# Substitutions in a Nanobody Against a BrnT Family Toxin

The surface of the target covered by this binder is a mixed one. Part of it is helix, rich in histidine and arginine. Beside the helix run strands that offer both nonpolar side chains and more arginines, and loops border the strands. The target is a BrnT family toxin from the Terrabacteria group, and the chain used may be only one domain of it. Such toxins are ribonucleases, normally held in check by a partner antitoxin, BrnA. The binder is a nanobody, a single antibody domain that makes contact mostly through three loops, CDR1, CDR2 and CDR3. Every structure and every outcome below is a model's computed opinion of the interface, not a laboratory measurement.

Target sequence: MEFDWDDANTEHIARHAVHPEEAEEAVTDPDRVGAPAYHAQNGERRQAITGQTEDGRLLTVILTRRDDLLRVITARDASESERRAYRR

Starting nanobody: QVQLQESGGGLVQAGGSLRLSCAASGTISKFVEIGWYRQAPGKERELVAGIDIFGSTYYADSVKSRFTISRDNAKNTVYLQMNSLKPEDTAVYYCAALSDSGGIKTYWGQGTQVTVSS

Structure prediction before any mutation:
Amino acid sequence: MEFDWDDANTEHIARHAVHPEEAEEAVTDPDRVGAPAYHAQNGERRQAITGQTEDGRLLTVILTRRDDLLRVITARDASESERRAYRR
Amino acid sequence: QVQLQESGGGLVQAGGSLRLSCAASGTISKFVEIGWYRQAPGKERELVAGIDIFGSTYYADSVKSRFTISRDNAKNTVYLQMNSLKPEDTAVYYCAALSDSGGIKTYWGQGTQVTVSS
Repeated sequence: MEFDWDDANTEHIARHAVHPEEAEEAVTDPDRVGAPAYHAQNGERRQAITGQTEDGRLLTVILTRRDDLLRVITARDASESERRAYRR
Repeated sequence: QVQLQESGGGLVQAGGSLRLSCAASGTISKFVEIGWYRQAPGKERELVAGIDIFGSTYYADSVKSRFTISRDNAKNTVYLQMNSLKPEDTAVYYCAALSDSGGIKTYWGQGTQVTVSS
């Protein structure tokens, strides 16, 4: 599974104190749970997942598939309700 | 193409309150994230508070329980209610929005000064 990183998404998630490696760990967590999806302004579907990093940090990541790559739109610490969904 | 205009900054005594407003030229419910950053002299710009497209709110630890973010979709405006202000909250506050129109782009306002005197 390959990810599409550039300055735009890397710099944005840095504002949430998230490194690309942490977002990738959360997305590939076998115990990850889905969250509500939405459509971008151009009509593309976005997915949200909540998953755990190797260090135990819970992140919610919004992403999409473009061609054969996964593109992260944003990533942040999971909310309380998202943490509850993950631990159930 | 998205313009963000902050207002509501000013000088206030410690323990006081201010309400910042951020008016957007676009539809704010369509931004992936919209919220507030601040920058004090000699420091890096830091996240203060935000609200995402799902309506989830998030806050920096230094402002939790004192600051509240909200939005009014009909007015395309995001608010930051700042209570129990401390001199350490002194900074320029910027509104920022993350747009997702196929590409990721962050739009920034011009900033509004908040000064908290002791």

Residues in both chains are numbered sequentially along the sequences shown, not by an antibody numbering scheme.

In the starting design, CDR1 contributed E33, which hydrogen-bonded to the target's H12, H16 and T74. CDR2 contributed D52, in a salt bridge with the target's R76; F54, packed among Y38, A48 and I62; and Y58, resting on H16 and R76. CDR3 contributed D100, paired with the target's R46, and G102, whose backbone hydrogen-bonded to R66. Near the end of that loop, I104 packed on N9 and I73, and T106 hydrogen-bonded to R15. This was the first working design, the one against which variants were compared.

1. The first variant carried D52L+I104M, one substitution in CDR2 and one in CDR3. Predicted binding was weaker, and the working design stayed as it was. D52 of the binder had formed a salt bridge with the target's R76; L52 still packed on R76 but could not pair with it. M104 kept the contacts of I104 with N9 and I73 and added A8 and R71. Elsewhere, D100 lost its hydrogen bond to Y38. The loss of a negative charge beside an arginine is a likely contributor, though the pair was not separated here.

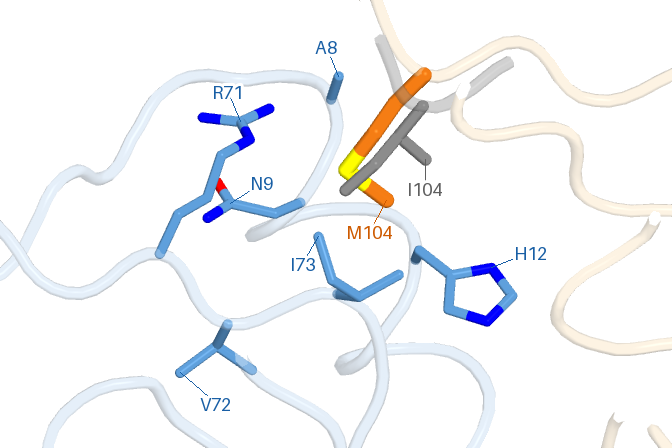
Close-up of I104M, with the old side chain in gray, the new one in orange and target residues, including N9, R71 and I73, in blue. Here and below, any dashes link polar atoms that lie close in one sampled model; the text counts only contacts that most of the models share.

2. S101D placed an acid in CDR3, next to D100. By the model, this variant was about as likely to bind as the working design, which was kept. S101 had packed on the target's Q41, while D101 made only light contact with Q41 and N42. Both neighbors are polar and uncharged, so the new charge probably found neither a strong partner nor a strong opponent.

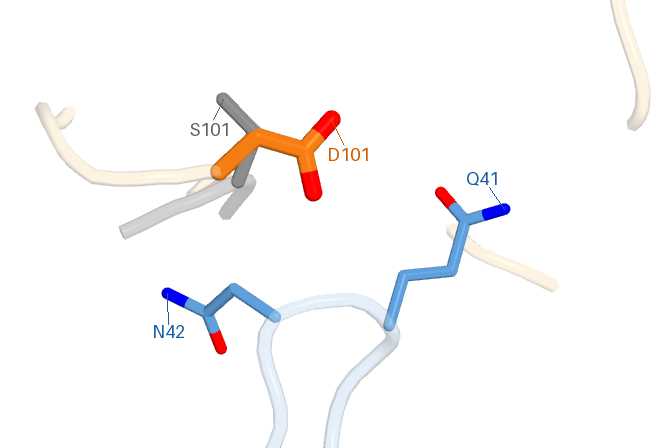
Close-up of S101D beside the target's Q41 and N42.

3. D52E+T106I changed CDR2 and the end of CDR3 together. The pair was expected to hurt binding badly, and it was not carried forward. Before the change, D52 was bridged to the target's R76, and T106 hydrogen-bonded to R15 and packed on it. Afterward the model could not place the binder with confidence, so there are no new contacts to read. Glutamate keeps the negative charge of aspartate on a longer side chain. The old contacts alone do not show which of the two substitutions did the damage.

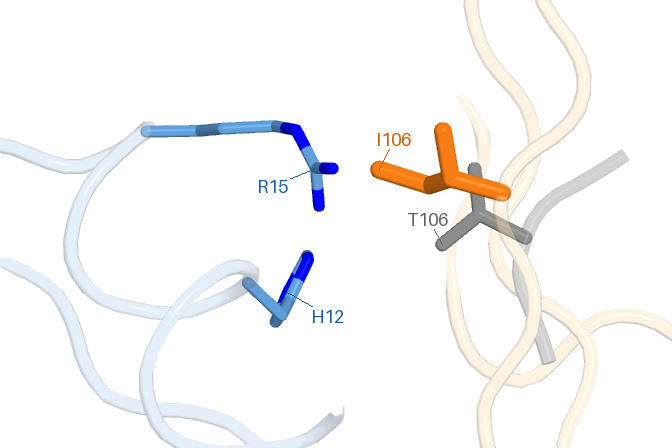
Close-up of T106I near the target's H12 and R15.

4. D100V+S101H altered two adjacent residues in CDR3. The variant was predicted to be far less likely to bind, and the working design stood. D100 had been one of the binder's busiest residues: it formed a salt bridge with the target's R46, hydrogen-bonded to Y38, packed on A40 and shared a backbone hydrogen bond with Q41. S101 had only packed on Q41. No trustworthy placement emerged for the variant. Valine has no charge to offer R46, which may account for much of the loss, although H101 was never tested apart from it.

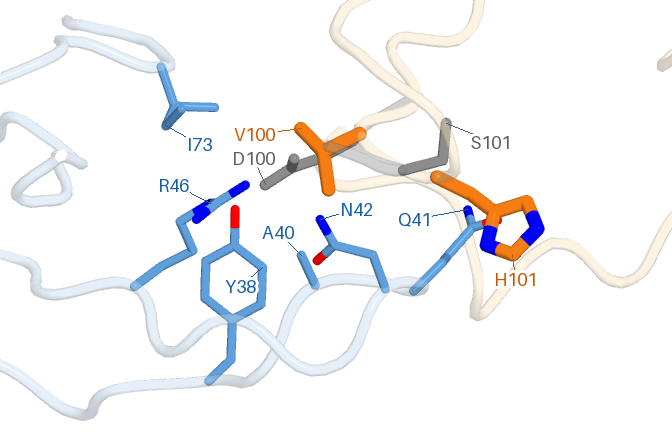
Close-up of D100V and S101H, laid onto the earlier design's pose, with the target's Y38, Q41 and R46 among the residues drawn.

5. F54Y+T106V joined a substitution in CDR2 to one late in CDR3. Predicted binding was stronger, and this variant became the new working design. F54 had packed on the target's Y38, A48 and I62. Y54 kept Y38 and A48, reached A35 and P36, and hydrogen-bonded to the backbone of P36. V106 gave up T106's hydrogen bond to R15 and made only slight contact with H12 and R15. Framework residues shifted too: Y37 gained a hydrogen bond to H16, and L47 a backbone-to-backbone one with R15. Tyrosine's hydroxyl adds a polar contact that phenylalanine cannot make, but the gain belongs to the pair until one member is tested alone.

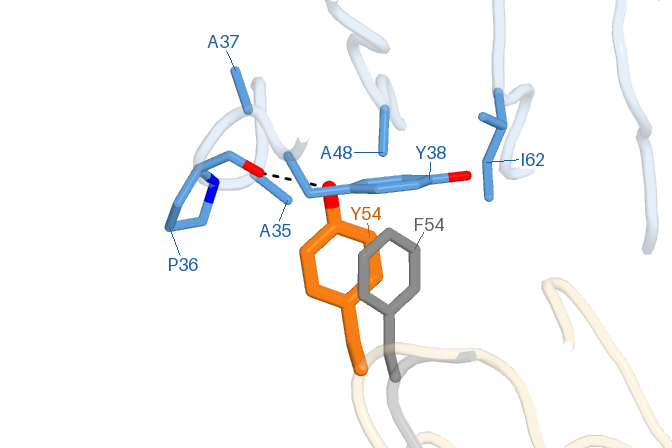
Close-up of F54Y with the target's A35, P36, Y38 and A48.

6. D52E+D100Y touched both acids that faced target arginines. The combination was predicted to destabilize the complex severely, and it was set aside. In the working design D52 was bridged to the target's R76, with the like-charged E82 also nearby, and D100 was bridged to R46. The variant gave no dependable arrangement of the two chains. Tyrosine removes the charge that had answered R46, a plausible part of the problem, but the share owed to E52 remains unknown.

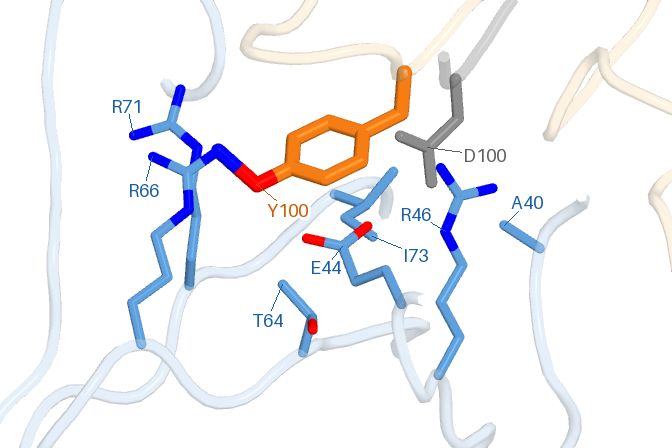
Close-up of D100Y near the target's A40, R46 and R66.

7. S56N was a single substitution in CDR2. It was expected to help, and the variant became the working design. S56 had made only marginal contact with the target's R76, S79 and E82. N56 hydrogen-bonded to both S81 and E82 and packed on E82. Asparagine is larger than serine and carries an amide, which probably lets it engage these polar residues more fully. Because nothing else was changed, the predicted gain can be credited to this position.

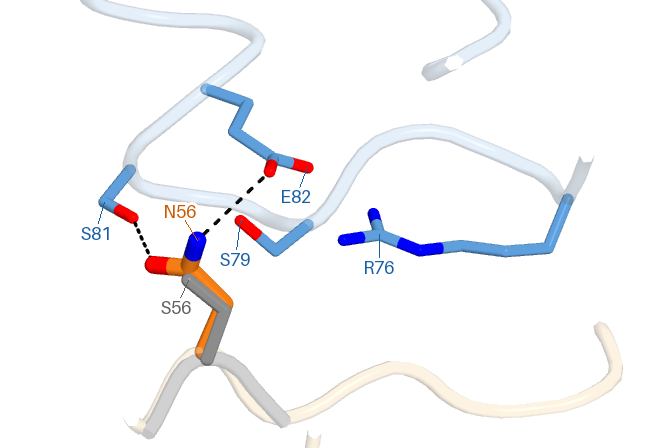
Close-up of S56N with the target's S79, S81 and E82.

8. D52I+Y58R replaced two CDR2 residues that both met the same target arginine. Predicted binding was much weaker, and the working design was retained. D52 had formed a salt bridge with R76 of the target, and Y58 had packed on it. With both replaced, the model no longer settled on a pose. Removing an acid and adding a base next to R76 would be expected to swap attraction for repulsion, though the two effects cannot be divided here.

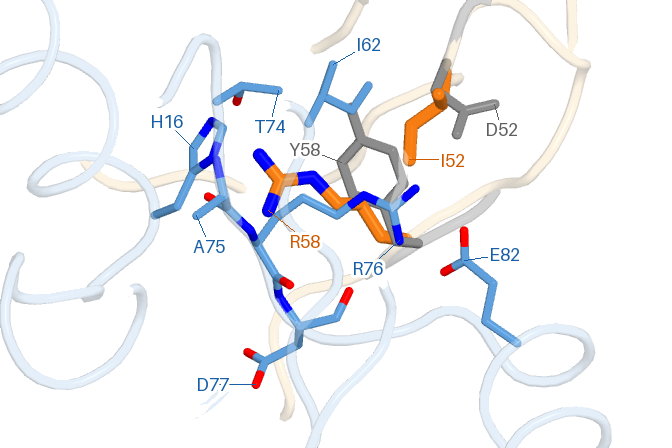
Close-up of D52I and Y58R, laid onto the earlier design's pose, near the target's R76 and E82.

9. N56R+G102V combined a CDR2 substitution with one in CDR3. The variant was far less likely to bind, by the model, and was not kept. N56 had been hydrogen-bonded to the target's S81 and E82, and G102 had used its backbone to hydrogen-bond to R66. Neither interaction could be traced in the variant, whose position on the target was left unresolved. Arginine might have been expected to suit the acidic E82, so the contacts offer no clear reason, and the blame cannot be assigned to one residue.

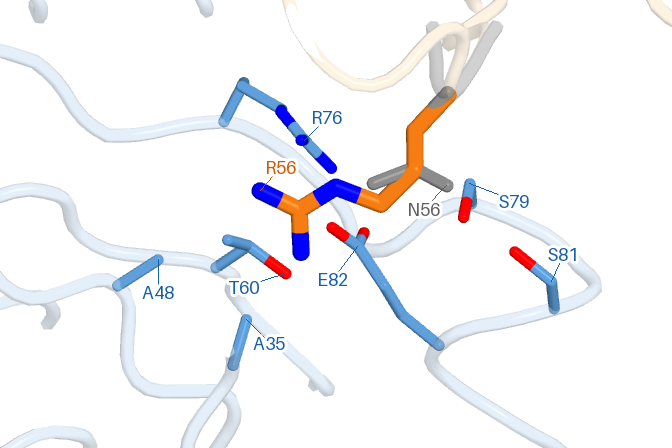
Close-up of N56R, laid onto the earlier design's pose, with the target's R76, S81 and E82 among the residues drawn.

10. Y58Q tested one CDR2 position by itself. It was predicted to weaken binding greatly, and the working design went on unchanged. Y58 had packed on the target's R76, next to the salt bridge made by D52. With Q58 the model lost its confident placement. Glutamine is polar but has no aromatic ring to lay against an arginine, which is probably what was missed.

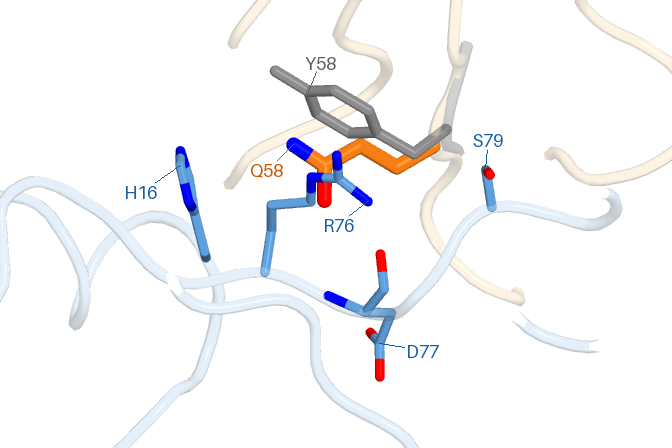
Close-up of Y58Q, laid onto the earlier design's pose, near the target's H16 and R76.

11. Y58M+G102N paired the same CDR2 position with the CDR3 glycine. Much weaker binding was predicted, and the variant was dropped. Here the contacts could be read. M58 packed on the target's H16 and R76, so contact with R76 survived. N102, however, held no steady contact, and the backbone hydrogen bond from G102 to R66 was gone. E33 and N56 gained hydrogen bonds, to H16 and S79, while Y37 lost its bond to H16 and L47 its bond to R15. The loss at R66 may matter most, but with two substitutions that remains a suspicion.

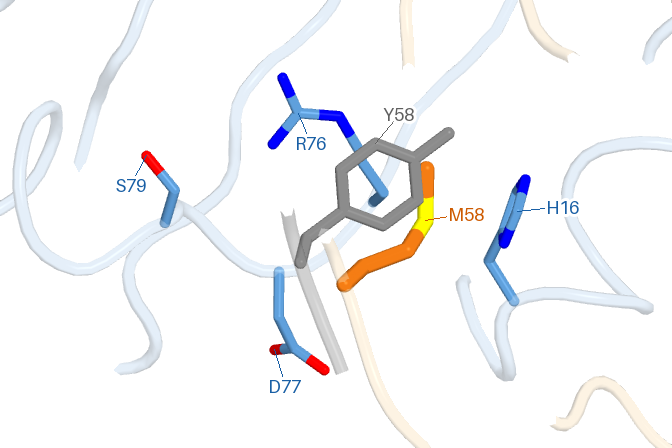
Close-up of Y58M with the target's H16, R76 and S79.

12. L98K+G102T made two changes in CDR3. The pair was expected to hurt binding severely, and the working design held its place. L98 had packed on the target's H12 and T74, and G102 had kept its backbone hydrogen bond to R66. No reliable pose was found afterward. Lysine exchanges a nonpolar side chain for a charged one, a probable handicap where packing was the only contact, but this variant cannot say how much G102T contributed.

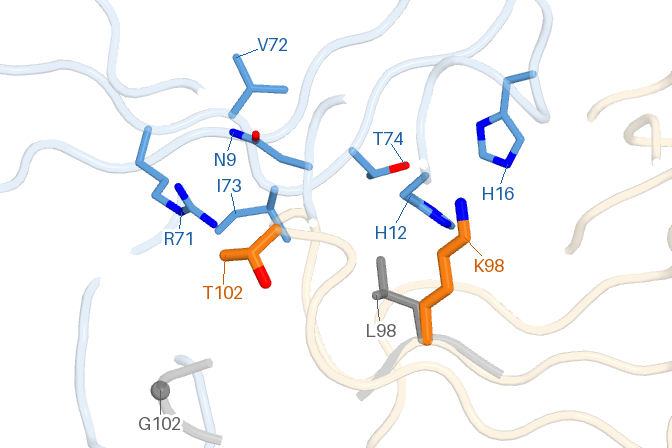
Close-up of L98K and G102T, laid onto the earlier design's pose, with the target's H12 and T74 among the residues drawn.

13. Y54M put a flexible, nonpolar side chain into CDR2. Predicted binding was essentially unchanged, and the working design was kept. Y54 had packed on the target's A35, P36, Y38 and A48 and hydrogen-bonded to the backbone of P36. M54 packed only on A37. Around it, V32 picked up Y38, and N56 reached S79. Those new contacts may have offset the ones lost.

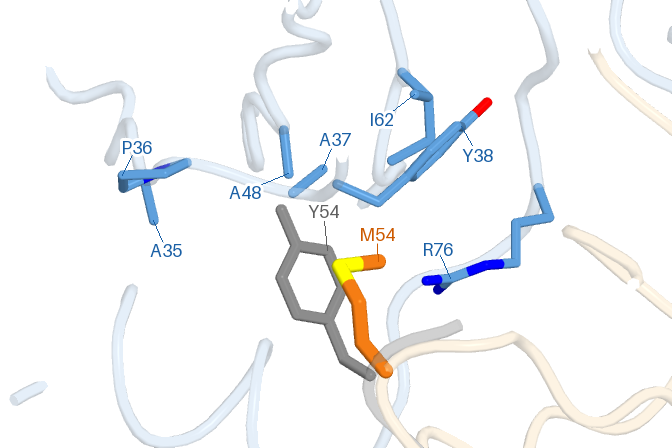
Close-up of Y54M with the target's A35, P36, A37 and Y38.

14. G102T tested the CDR3 glycine alone. The complex was predicted to be strongly destabilized, and the variant was rejected. In the working design the backbone of G102 hydrogen-bonded to the target's R66; with T102 the model had no settled view of the interface. Since the bond came from the backbone, the likely trouble is the added side chain, for which this spot may have no room.

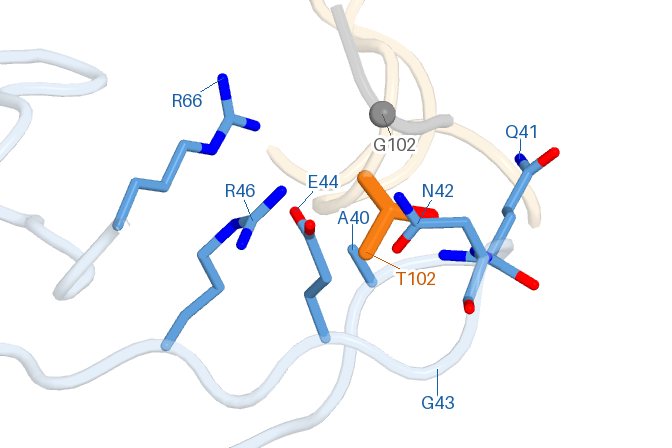
Close-up of G102T, laid onto the earlier design's pose, near the target's Q41, R46 and R66.

15. D52L returned to the CDR2 acid, this time alone. Binding was predicted to be far weaker, and the working design remained. D52 had paired with the target's R76 despite the like charge of E82 close by. L52 packed on I62 instead. D100 formed a new salt bridge with R66, but Y37 lost its packing on R15, L47 its backbone hydrogen bond there, and Y54 its contact with A35. The nonpolar contact with I62 probably could not repay the lost charge pairing.

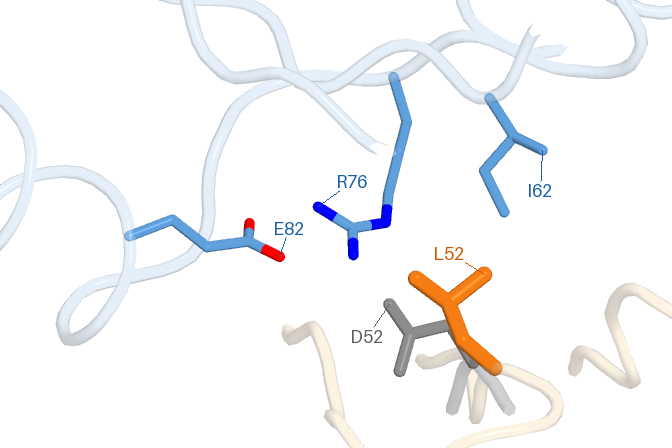
Close-up of D52L with the target's I62, R76 and E82.

16. Y54F restored the starting residue at one CDR2 position while leaving V106 and N56 in place. The model saw no meaningful difference in binding, and the working design was not replaced. F54 packed on the target's P36 and Y38 but lost A35, A48 and the hydrogen bond to the backbone of P36. In partial exchange, V32 packed on Y38 and D100 hydrogen-bonded to it. An aromatic ring appears to be sufficient here, with the hydroxyl adding little.

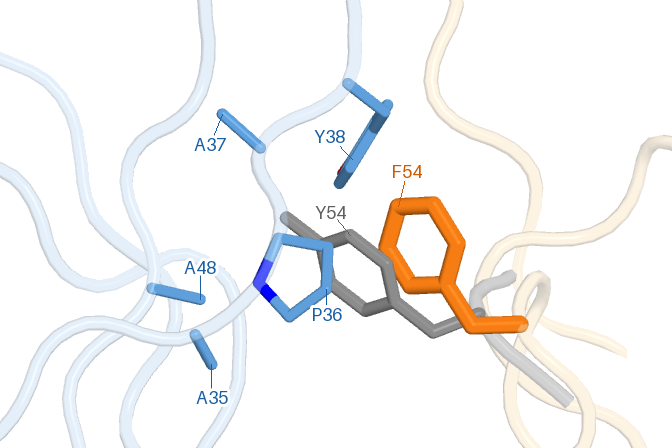
Close-up of Y54F with the target's A35, P36, Y38 and A48.

17. N56E+D100Y changed one residue in CDR2 and one in CDR3. Predicted binding was weaker, and the variant was not adopted. E56 hydrogen-bonded to the target's S79 and S81 and still packed on E82, but now with a like charge facing it. Y100 packed widely, on E44, R46, T64, R71 and I73, yet the salt bridge from D100 to R46 was lost. Both substitutions made the charges less favorable, which could explain the result without showing which weighed more.

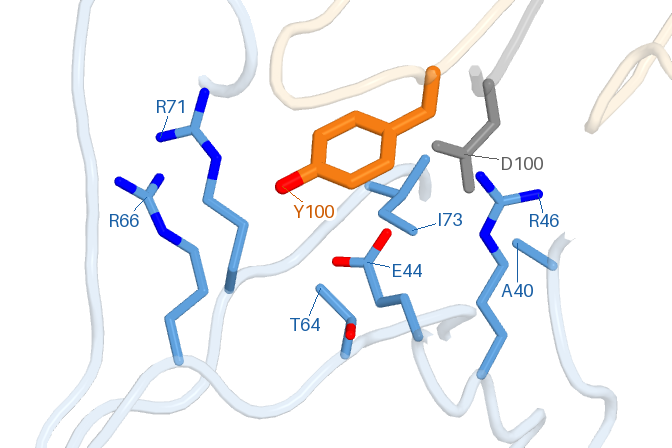
Close-up of D100Y with the target's E44, R46, R71 and I73.

18. E33L+Y54F joined a CDR1 substitution to one in CDR2. The variant was predicted to be far less likely to bind, and the working design stood. E33 had hydrogen-bonded to the target's H12 and T74 and packed on T74; afterward no pose could be trusted. Y54F by itself had made almost no difference, so E33L is the probable cause. Leucine cannot make the hydrogen bonds that glutamate made.

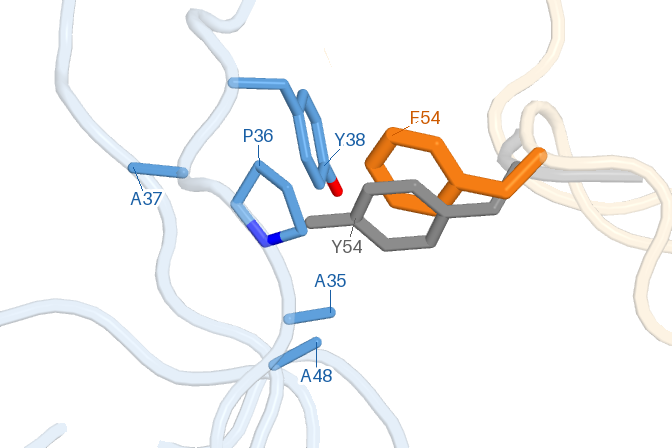
Close-up of Y54F, laid onto the earlier design's pose, near the target's P36, Y38 and A48.

19. Y54K placed a positive charge at the CDR2 position where tyrosine had packed on the target's A35, P36, Y38 and A48. It was expected to hurt binding badly, and the working design was left unchanged. The model could not dock the variant with any assurance. Lysine's charge is probably a poor match for a largely nonpolar patch, one where phenylalanine and methionine had both been tolerated.

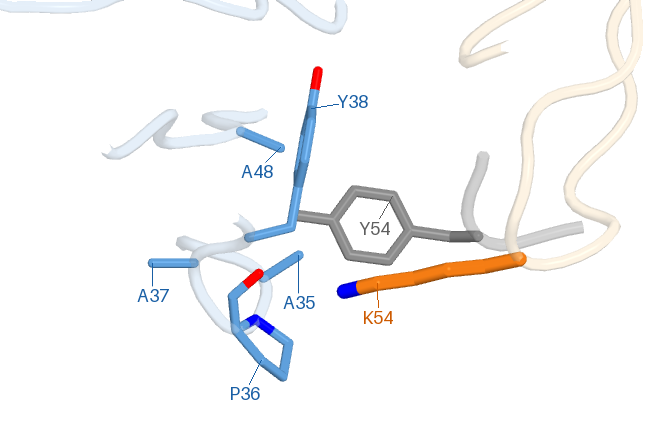
Close-up of Y54K, laid onto the earlier design's pose, near the target's A35, P36, Y38 and A48.

The best design overall was therefore the one that had gained S56N on top of F54Y+T106V. Its predicted binding was far stronger than that of the starting nanobody.

Final nanobody: QVQLQESGGGLVQAGGSLRLSCAASGTISKFVEIGWYRQAPGKERELVAGIDIYGNTYYADSVKSRFTISRDNAKNTVYLQMNSLKPEDTAVYYCAALSDSGGIKVYWGQGTQVTVSS

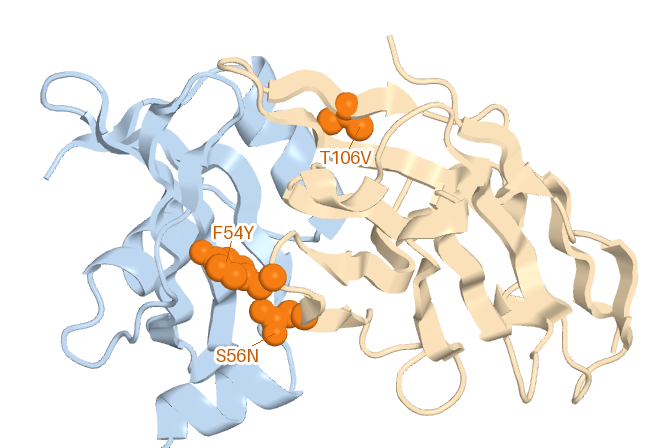
The whole final complex, with the target in pale blue, the binder in pale orange and the side chains that differ from the start shown as orange spheres.

What this target wants from a binder, as far as the predictions go, is first of all an answer to its arginines. They favor aspartate at position 52, facing R76: leucine alone was costly, and glutamate and isoleucine failed only in combinations. They also favor aspartate at 100, facing R46, though every replacement there came with a second substitution. Position 58 favors tyrosine against R76; glutamine alone did badly, and methionine was tried only alongside a change at 102. Position 102 favors glycine, whose backbone meets R66. Threonine alone was strongly disfavored, and valine and asparagine did no better in pairs.

At 33, glutamate serves H12 and T74, and leucine appears to be a poor substitute. Position 54, against A35, P36, Y38 and A48, accepts tyrosine, phenylalanine or methionine but not lysine. At 56, asparagine suits S81 and E82 better than serine, while arginine and glutamate appeared only in losing pairs. Valine at 106 arrived with a gain, and since Y54F later cost almost nothing, valine may have supplied much of it. Leucine at 98 and isoleucine at 104 look useful but were never tested alone, and 101 seems forgiving, at least of aspartate. The predictions favor keeping the acids opposite the arginines, keeping position 102 free of a side chain, and keeping positive charge away from the nonpolar patch.